# Designing a minibinder for a DUF4304 domain-containing protein

The target, a DUF4304 domain-containing protein from Methanosarcinales: MELIEKELKNVVEVLRKWDIFRIEYKRAFIRGDGLPMLYVKAKSDKYYVHIEGIIKEQELKCYIKLTEDNKNKHSHKDEIIGWDNLYEDRPHIHFNEDEKREYREDEISWDEIKETIIKIMREGE

The starting binder, 81 residues long: MKTLTIEEVKERVEKLFKEYPNSKFSEELRLNYKGEVIDLTIGVDEDGAFVLKTPVVSKEAEEAVMEMMDELEEIYFELNQ

The two are predicted to dock like this:
Amino acid sequence: MELIEKELKNVVEVLRKWDIFRIEYKRAFIRGDGLPMLYVKAKSDKYYVHIEGIIKEQELKCYIKLTEDNKNKHSHKDEIIGWDNLYEDRPHIHFNEDEKREYREDEISWDEIKETIIKIMREGE
Amino acid sequence: MKTLTIEEVKERVEKLFKEYPNSKFSEELRLNYKGEVIDLTIGVDEDGAFVLKTPVVSKEAEEAVMEMMDELEEIYFELNQ
Repeated sequence: MELIEKELKNVVEVLRKWDIFRIEYKRAFIRGDGLPMLYVKAKSDKYYVHIEGIIKEQELKCYIKLTEDNKNKHSHKDEIIGWDNLYEDRPHIHFNEDEKREYREDEISWDEIKETIIKIMREGE
Repeated sequence: MKTLTIEEVKERVEKLFKEYPNSKFSEELRLNYKGEVIDLTIGVDEDGAFVLKTPVVSKEAEEAVMEMMDELEEIYFELNQ
């Protein structure tokens, strides 16, 4: 619990520094297989950012997605874009509408995610 | 500390939402789910965010607790609309 709570605070601080989203929901728990997990949901206008994190080998790995709804459910129908540093051997970006994946050699940074979110929100005005 | 069912936890937390509509709170609750005793920390923090912490649960309890939390989140946002 202590490490996942620390990482949850770190994720919250990232979102606070972005100064885009109001945080609506936070979870920190230990999954039934013993893996520590976090989840954060935050809102700005019609957009939601969802952050799912798992601690693997003492490092937080996250999957981040941007949606237009307020649902907590795992649904890819409403996903505009996802950044996955968590679920595959290689980090990747995927676009729900196209089912395309752009693979990366290195983890996708919080700064790149922020910049892409800002661009999408400006174009969706 | 009294051990509660899922429905009793939901009722307790819903009352807390109404009692502390614009302020933070943190409540330690003990859930009994099919014989598994689960210590929960549930609340609202200074950002107005709904918060859950739970140490370790079985897979079945995990699914039930997450469903409960989804329902409580929906109630929280309805009350703060």

The site centres on a target strand running from I23 to R31. The binder's third strand pairs with it through backbone hydrogen bonds, while its second helix lies over target Y25, R27 and F29. Nearby, acidic binder residues meet target R16, K26 and K41.

Every structure and every effect on binding here comes from computation, not experiment. Each candidate mutates the parent sequence, the best binder so far, and is compared with it.

## Candidate 1

What is the expected effect of T54->A, M69->F and I75->F? They are expected to enhance binding, and all are carried forward.

In the third strand, T54 only grazes the target, whereas A54 makes a backbone hydrogen bond with target A28 and rests against target F29. Binder V56 loses its contact with target I30. In the second helix, F69 merely brushes target Y25, much as methionine does, and position 75 has no steady contact either way. Closer strand pairing may help, but no mutation is tested alone.

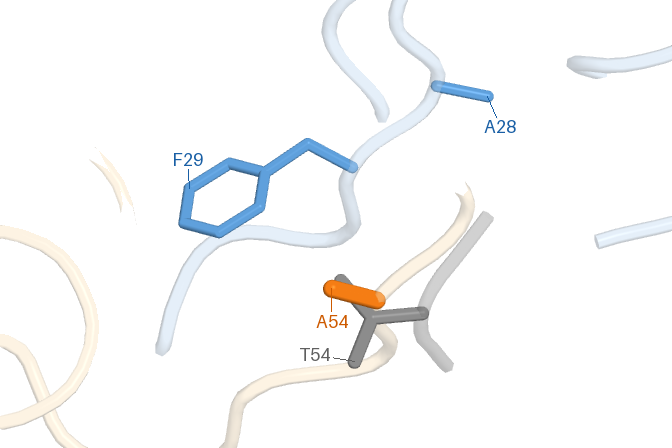
T54->A beside target A28 and F29, with the old side chain gray, the new one orange and target residues blue. Only one of the repeated predictions is pictured each time, with dashes for its possible hydrogen bonds; the discussion ignores those that don't recur across predictions.

## Candidate 2

Does K24->P compromise binding relative to the parent sequence? Yes, the prediction is that it does, so K24 stays.

This loop position makes no steady target contact as either residue. Elsewhere, binder E73 gains a salt bridge with target R27, while binder D47 loses one with target K26. Proline restricts the backbone, so the effect may travel through the binder's fold.

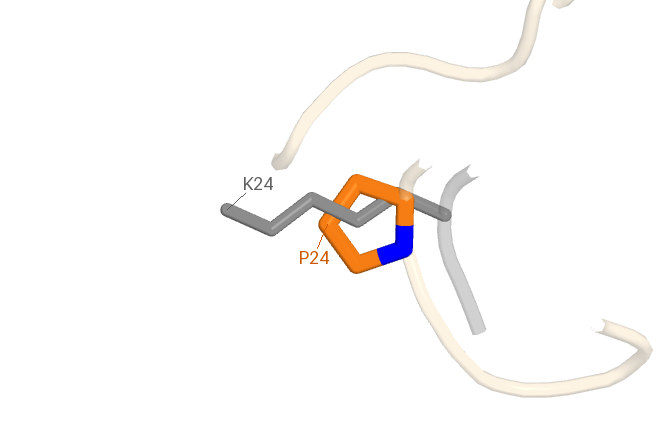
K24->P, with no target residue close enough to be drawn.

## Candidate 3

L40->A would impair recognition of the target: true? Not true; recognition is predicted to improve, and A40 joins the parent sequence.

Neither residue at this second-strand position holds a target contact. Yet binder F69 now packs against target F29, while binder E62 leaves F29 and binder M66 leaves target R27. Perhaps the smaller side chain lets the second helix settle differently.

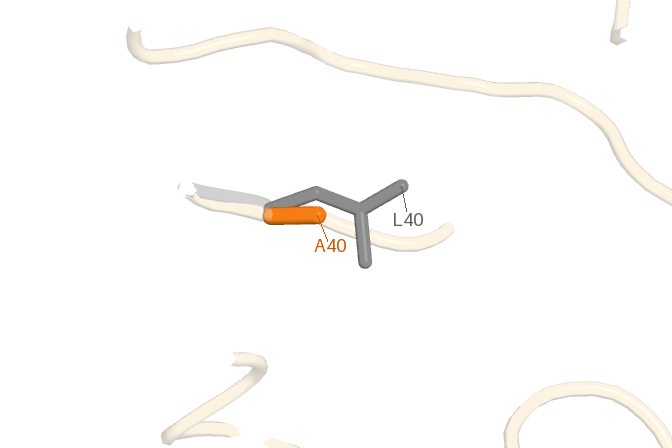
L40->A, with no target residue near enough to appear.

## Candidate 4

Does the variant with K59->D, Y76->F and F77->L bind more tightly or more loosely? More loosely, according to the prediction, so it is set aside.

All three sit in the second helix, and all gain contact: D59 with target G32, F76 with target Y25, and L77 with target N70 and K71. Binder V57 also adds a backbone hydrogen bond to target I30. However, binder A49 slips off target K26, and binder E62 loses its hydrogen bond to the G32 backbone. New contacts need not add up to a better interface.

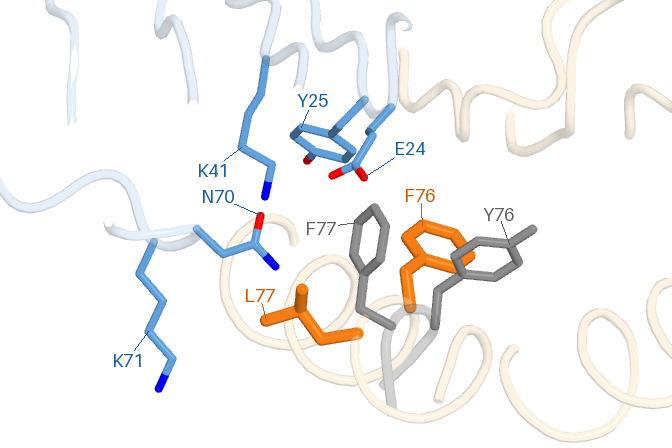
F77->L and Y76->F near target Y25, N70 and K71.

## Candidate 5

What should we expect from D45->E, K59->Y and E73->R? Sharply diminished binding is predicted, and the parent sequence stands.

The variant cannot be placed reliably on the target. In the parent, second-strand D45 pairs with target K26, and helical E73 lies against target Y25 while pairing with target K41. Arginine would put a positive charge beside that lysine, a plausible cost. Lengthening the acid at 45, or adding a ring at 59 near target G32, could also contribute.

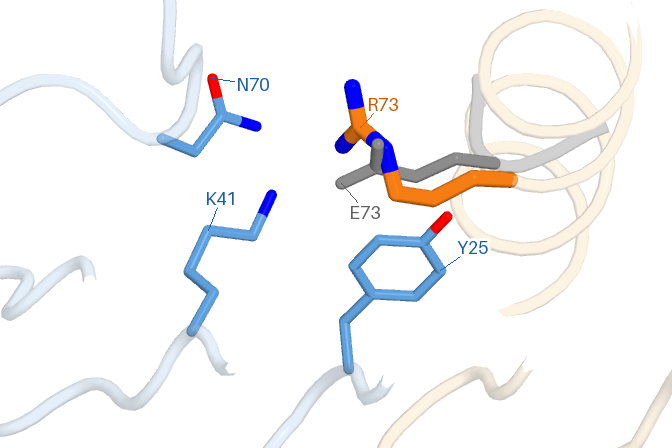
E73->R, laid onto the parent's pose, near target Y25, K41 and N70.

## Candidate 6

Do S58->K, F69->R and F77->Y compromise binding? Yes, severely in the prediction, and none is kept.

No dependable binding arrangement emerges. The parent's F69 lies against target R27 and F29, so arginine would replace a nonpolar ring with a charge that R27 could repel. Loop residue S58 only skims target G32 and F77 has no steady contact, leaving their share unclear.

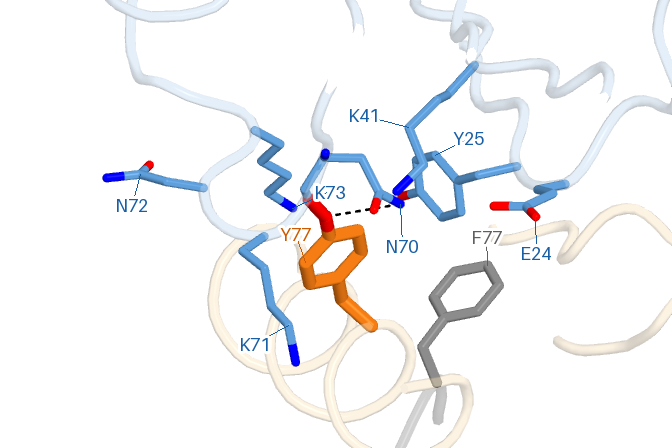
F77->Y near target E24, Y25, N70 and K71.

## Candidate 7

A54->T, A61->K and F75->L would impair recognition: true? True, as modelled, so the parent sequence is unchanged.

Restored T54 keeps the backbone hydrogen bond to target A28, so that bond does not require alanine. Helix positions 61 and 75 have no steady target contact before or after. Binder V56 and V57 gain contacts with target I30, while binder P55 loses target M1. These shifts do not clearly explain the decline.

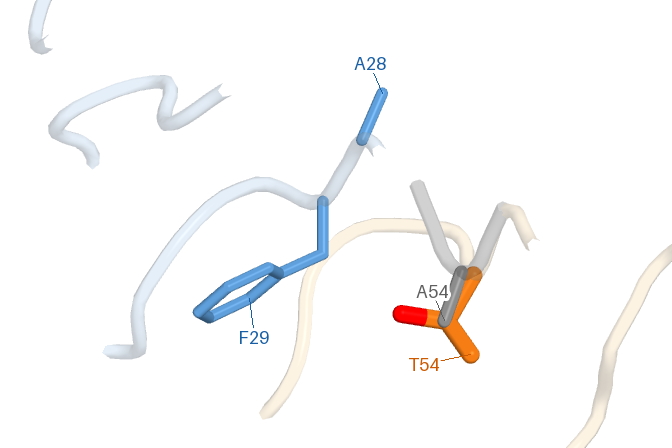
A54->T beside target A28 and F29.

## Candidate 8

With A54->P, S58->G and K59->M, is binding tighter or looser? It is predicted to be far looser, and the candidate is dropped.

Its position on the target is uncertain. Proline lacks the backbone NH that strand pairing uses, so it probably disrupts the bond from position 54 to target A28. Positions 58 and 59 have little contact to lose at target G32, though glycine could loosen the loop.

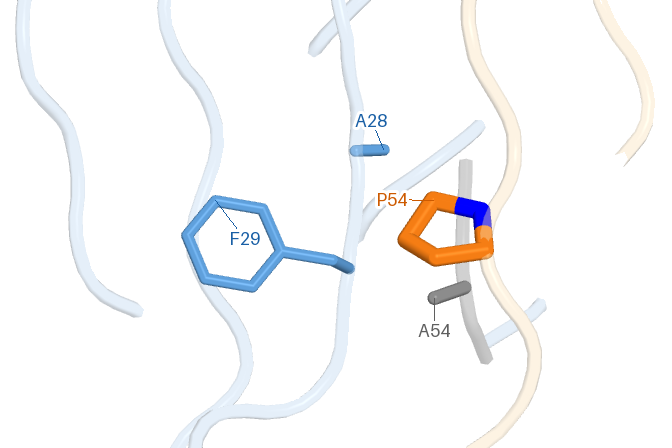
A54->P next to target A28 and F29.

## Candidate 9

How are A49->I, F69->Y and F77->Y expected to affect binding? They are expected to diminish it greatly, so none is retained.

The model finds no convincing complex. In the parent's third strand, A49 nestles against target I23, E24 and K26, where branched isoleucine may not fit. The tyrosines add polar hydroxyls to the helix, including at the contact with target R27 and F29.

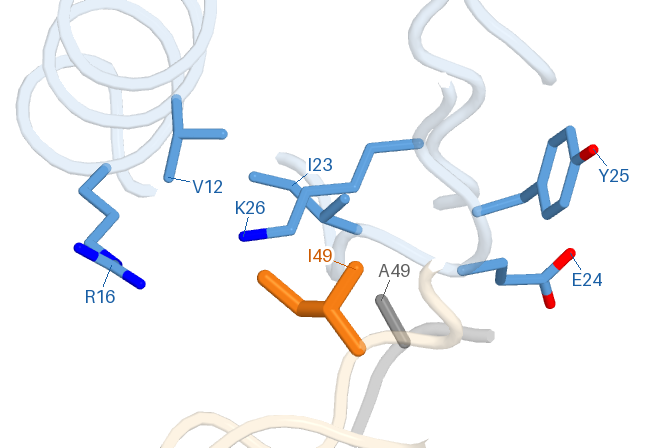
A49->I among target R16, I23, E24 and K26.

## Candidate 10

Do D47->L, L52->A and F69->W compromise binding? Yes, the computed loss is large, and the parent sequence remains.

With no trustworthy pose, we reason from the parent. Leucine cannot keep loop residue D47's salt bridges to target R16 and K26. Alanine at strand position 52 could keep the backbone bonds to target K26 and A28, but offers less to pack against target Y25. Tryptophan may crowd target R27 and F29.

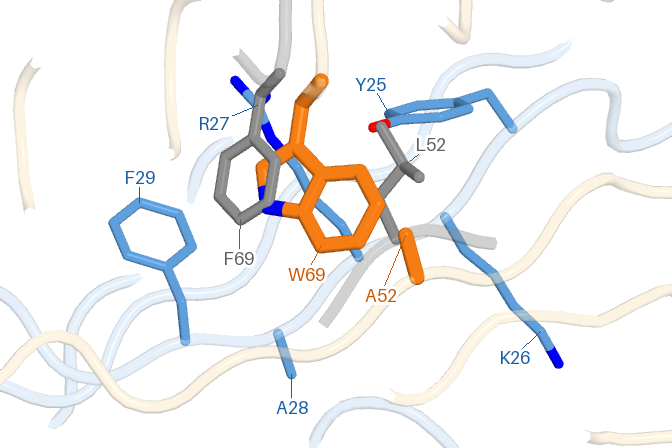
L52->A and F69->W along target Y25 to F29.

## Candidate 11

A49->R, F50->I and E73->W would impair recognition: true? True; the predicted impairment is severe, and they are discarded.

Where this variant sits is unresolved. Arginine brings bulk and positive charge beside target K26. F50 pairs through its backbone with target E24 and K26, which isoleucine could also do, but its ring contact with target Y25 would go. Tryptophan forfeits E73's salt bridge to target K41.

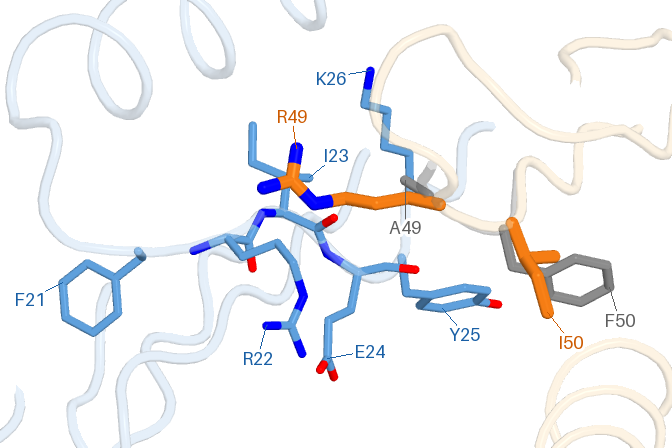
A49->R and F50->I, laid onto the parent's pose, near target I23 to K26.

## Candidate 12

Does the A49->Y, V51->W and F69->W variant bind more tightly or more loosely? Much more loosely, the calculation suggests, so we keep the parent sequence.

No reliable placement is found. Strand residues A49 and V51 both touch target K26, and large rings there could hold the paired strands apart. Tryptophan also enlarges the helix side chain facing target R27 and F29.

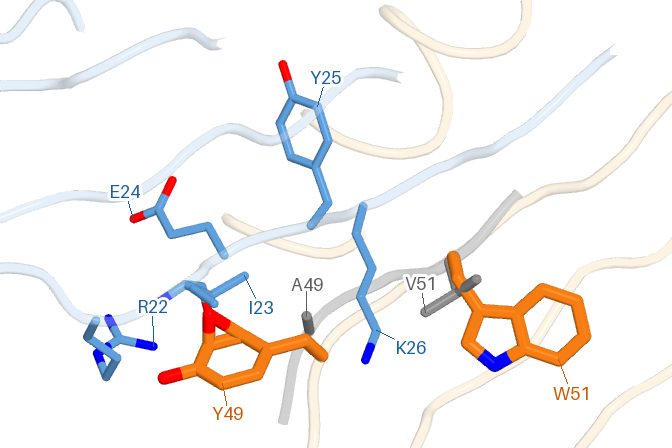
A49->Y and V51->W beside target R22 to K26.

## Candidate 13

What is the expected effect of E46->P, F69->W and E74->F? Binding is expected to fall steeply, and none carries forward.

The modelled complex is too uncertain to read. Proline removes loop residue E46's salt bridge to target R16, and phenylalanine removes a helix acid that just reaches target K71. Tryptophan at 69 again accompanies a large loss, but always alongside other plausible causes.

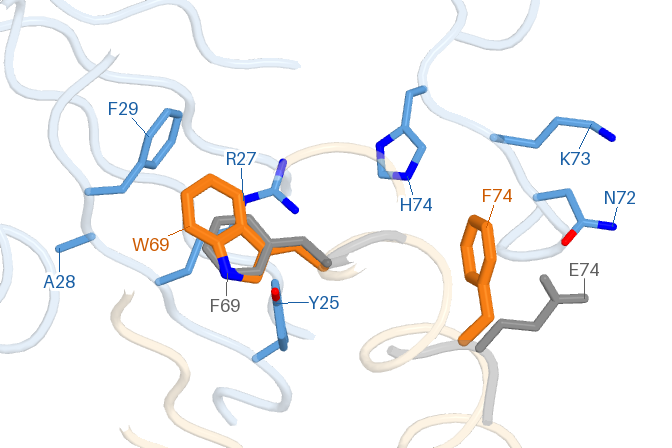
F69->W and E74->F near target Y25, R27, F29 and K73.

## Candidate 14

Do K59->D, E62->L and Y76->F compromise binding? No, they are a predicted improvement, and this becomes the parent sequence.

Helix residue E62 touches target R31 and G32 and hydrogen-bonds to the G32 backbone. Leucine gives up that bond but packs against target F29 and R31, whose ring and long carbon chain should suit it. F76 reaches target Y25, which Y76 does not hold, while D59 only brushes target G32 and D33. Binder V57 gains a backbone bond to target I30, though binder P55 loses target M1 and binder D70 loses its salt bridge to target R27.

D59 and F76 also appear in candidate 4, so the different outcome points to adding L62, keeping F77, or both.

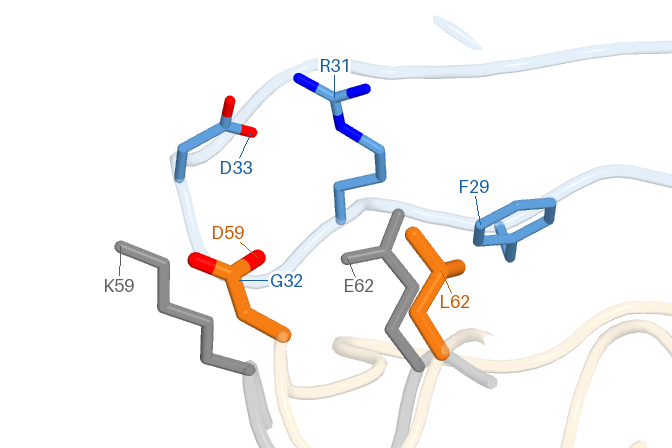
E62->L and K59->D near target F29, R31, G32 and D33.

## Candidate 15

D47->N, L62->R and F77->L would impair recognition: true? True, and heavily so in the prediction; the parent sequence holds.

The variant has no well-defined pose. Asparagine resembles aspartate in shape but lacks the charge that attracts target R16 and K26. Arginine at 62 would face target R31, another positive charge. Leucine also replaces F77, which now rests against target N70.

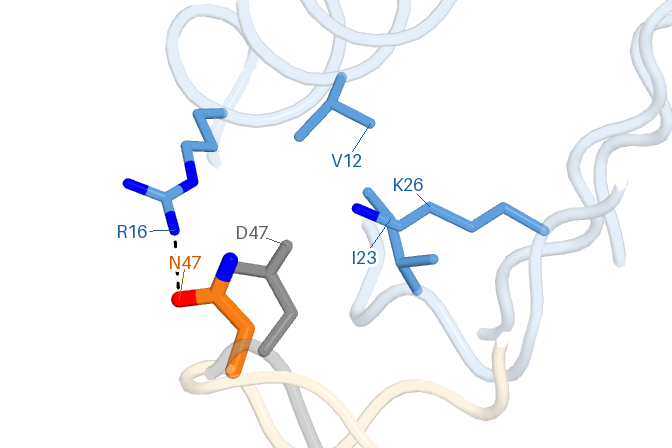
D47->N near target V12, R16, I23 and K26.

## Candidate 16

Do A54->L, V56->T and F69->Y make binding tighter or looser? Far looser, by prediction, so they are not adopted.

L54 keeps the backbone bond to target A28, and Y69 still packs against target R27 and F29. In the loop, more polar T56 only skims target I30, where valine sits snugly. Binder D47, A49 and V51 all lose their contacts with target K26, suggesting a disturbance along the strand, though we cannot say which mutation causes it.

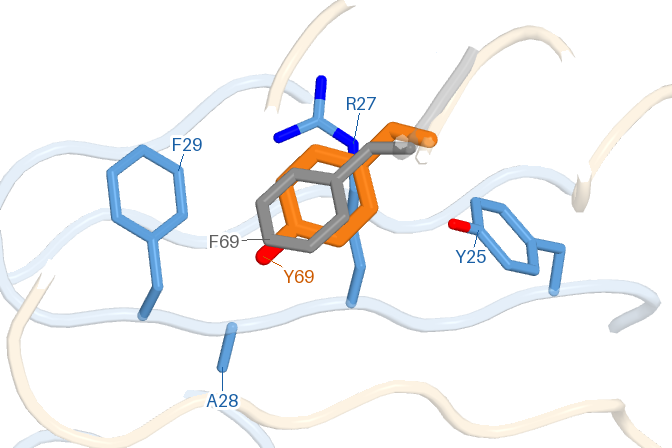
F69->Y near target Y25, R27, A28 and F29.

## Candidate 17

What is the expected effect of F77->L? It is expected to diminish binding, so F77 stays.

Both side chains touch target N70, but with leucine, binder E46 loses its salt bridge to target R16 and binder A49 leaves target K26. The ring may help position the binder as a whole. This isolated result suggests that L77 also contributes to candidate 4's decline.

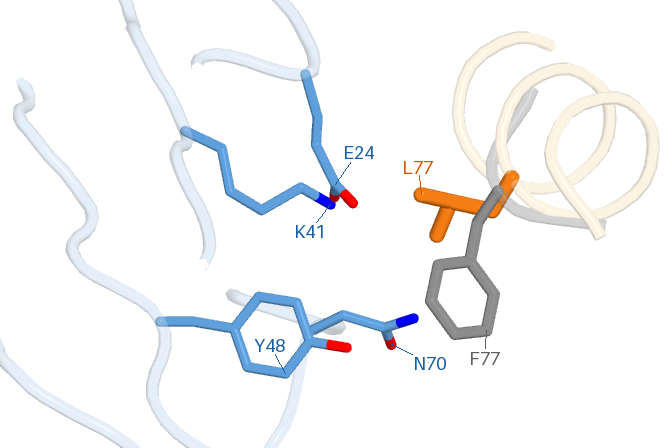
F77->L near target E24, K41, Y48 and N70.

## The resulting design

The best design overall is candidate 14: MKTLTIEEVKERVEKLFKEYPNSKFSEELRLNYKGEVIDATIGVDEDGAFVLKAPVVSDEALEAVMEMFDELEEFFFELNQ

It carries L40->A, T54->A, K59->D, E62->L, M69->F, I75->F and Y76->F. Its modelled interface is confident, and it is predicted to bind far better than the starting binder.

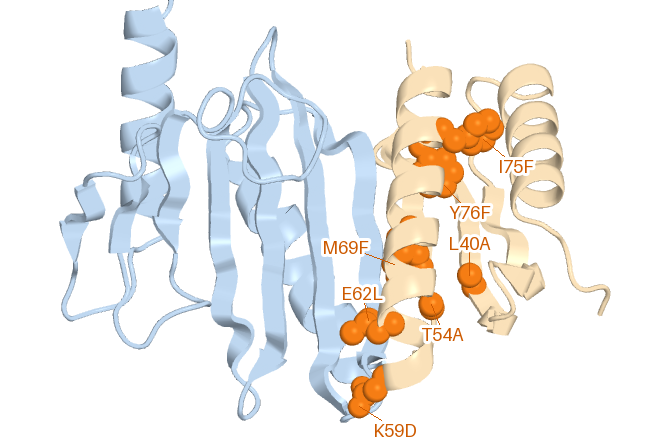
The final complex, with the target pale blue, the binder pale orange and side chains that differ from the start as orange spheres.

## What this target wants

The predictions favor a binder whose backbone pairs along target E24 to G32, using F50, L52, A54, P55 and V57. Side chains there are best kept modest: alanine at 49 and 54, and valine at 51 and 56. They also favor acids at binder positions 45 to 47 facing target R16 and K26, E73 and E74 facing target K41 and K71, and K53 facing target E5.

The second helix does best with a largely nonpolar face: L62, M66 and F69 around target F29, F76 against target Y25, and F77 against target N70. Away from the interface, single mutations favor alanine over leucine at 40 and lysine over proline at 24.

The predictions disfavor proline in the pairing strand, bulk at 49 and 51, lost acids, positive charges beside the target's lysines and arginines, and tyrosine or tryptophan at 69. Those warnings come from combined mutations, so each remains an inference; only the cost of leucine at interface position 77 is seen in isolation.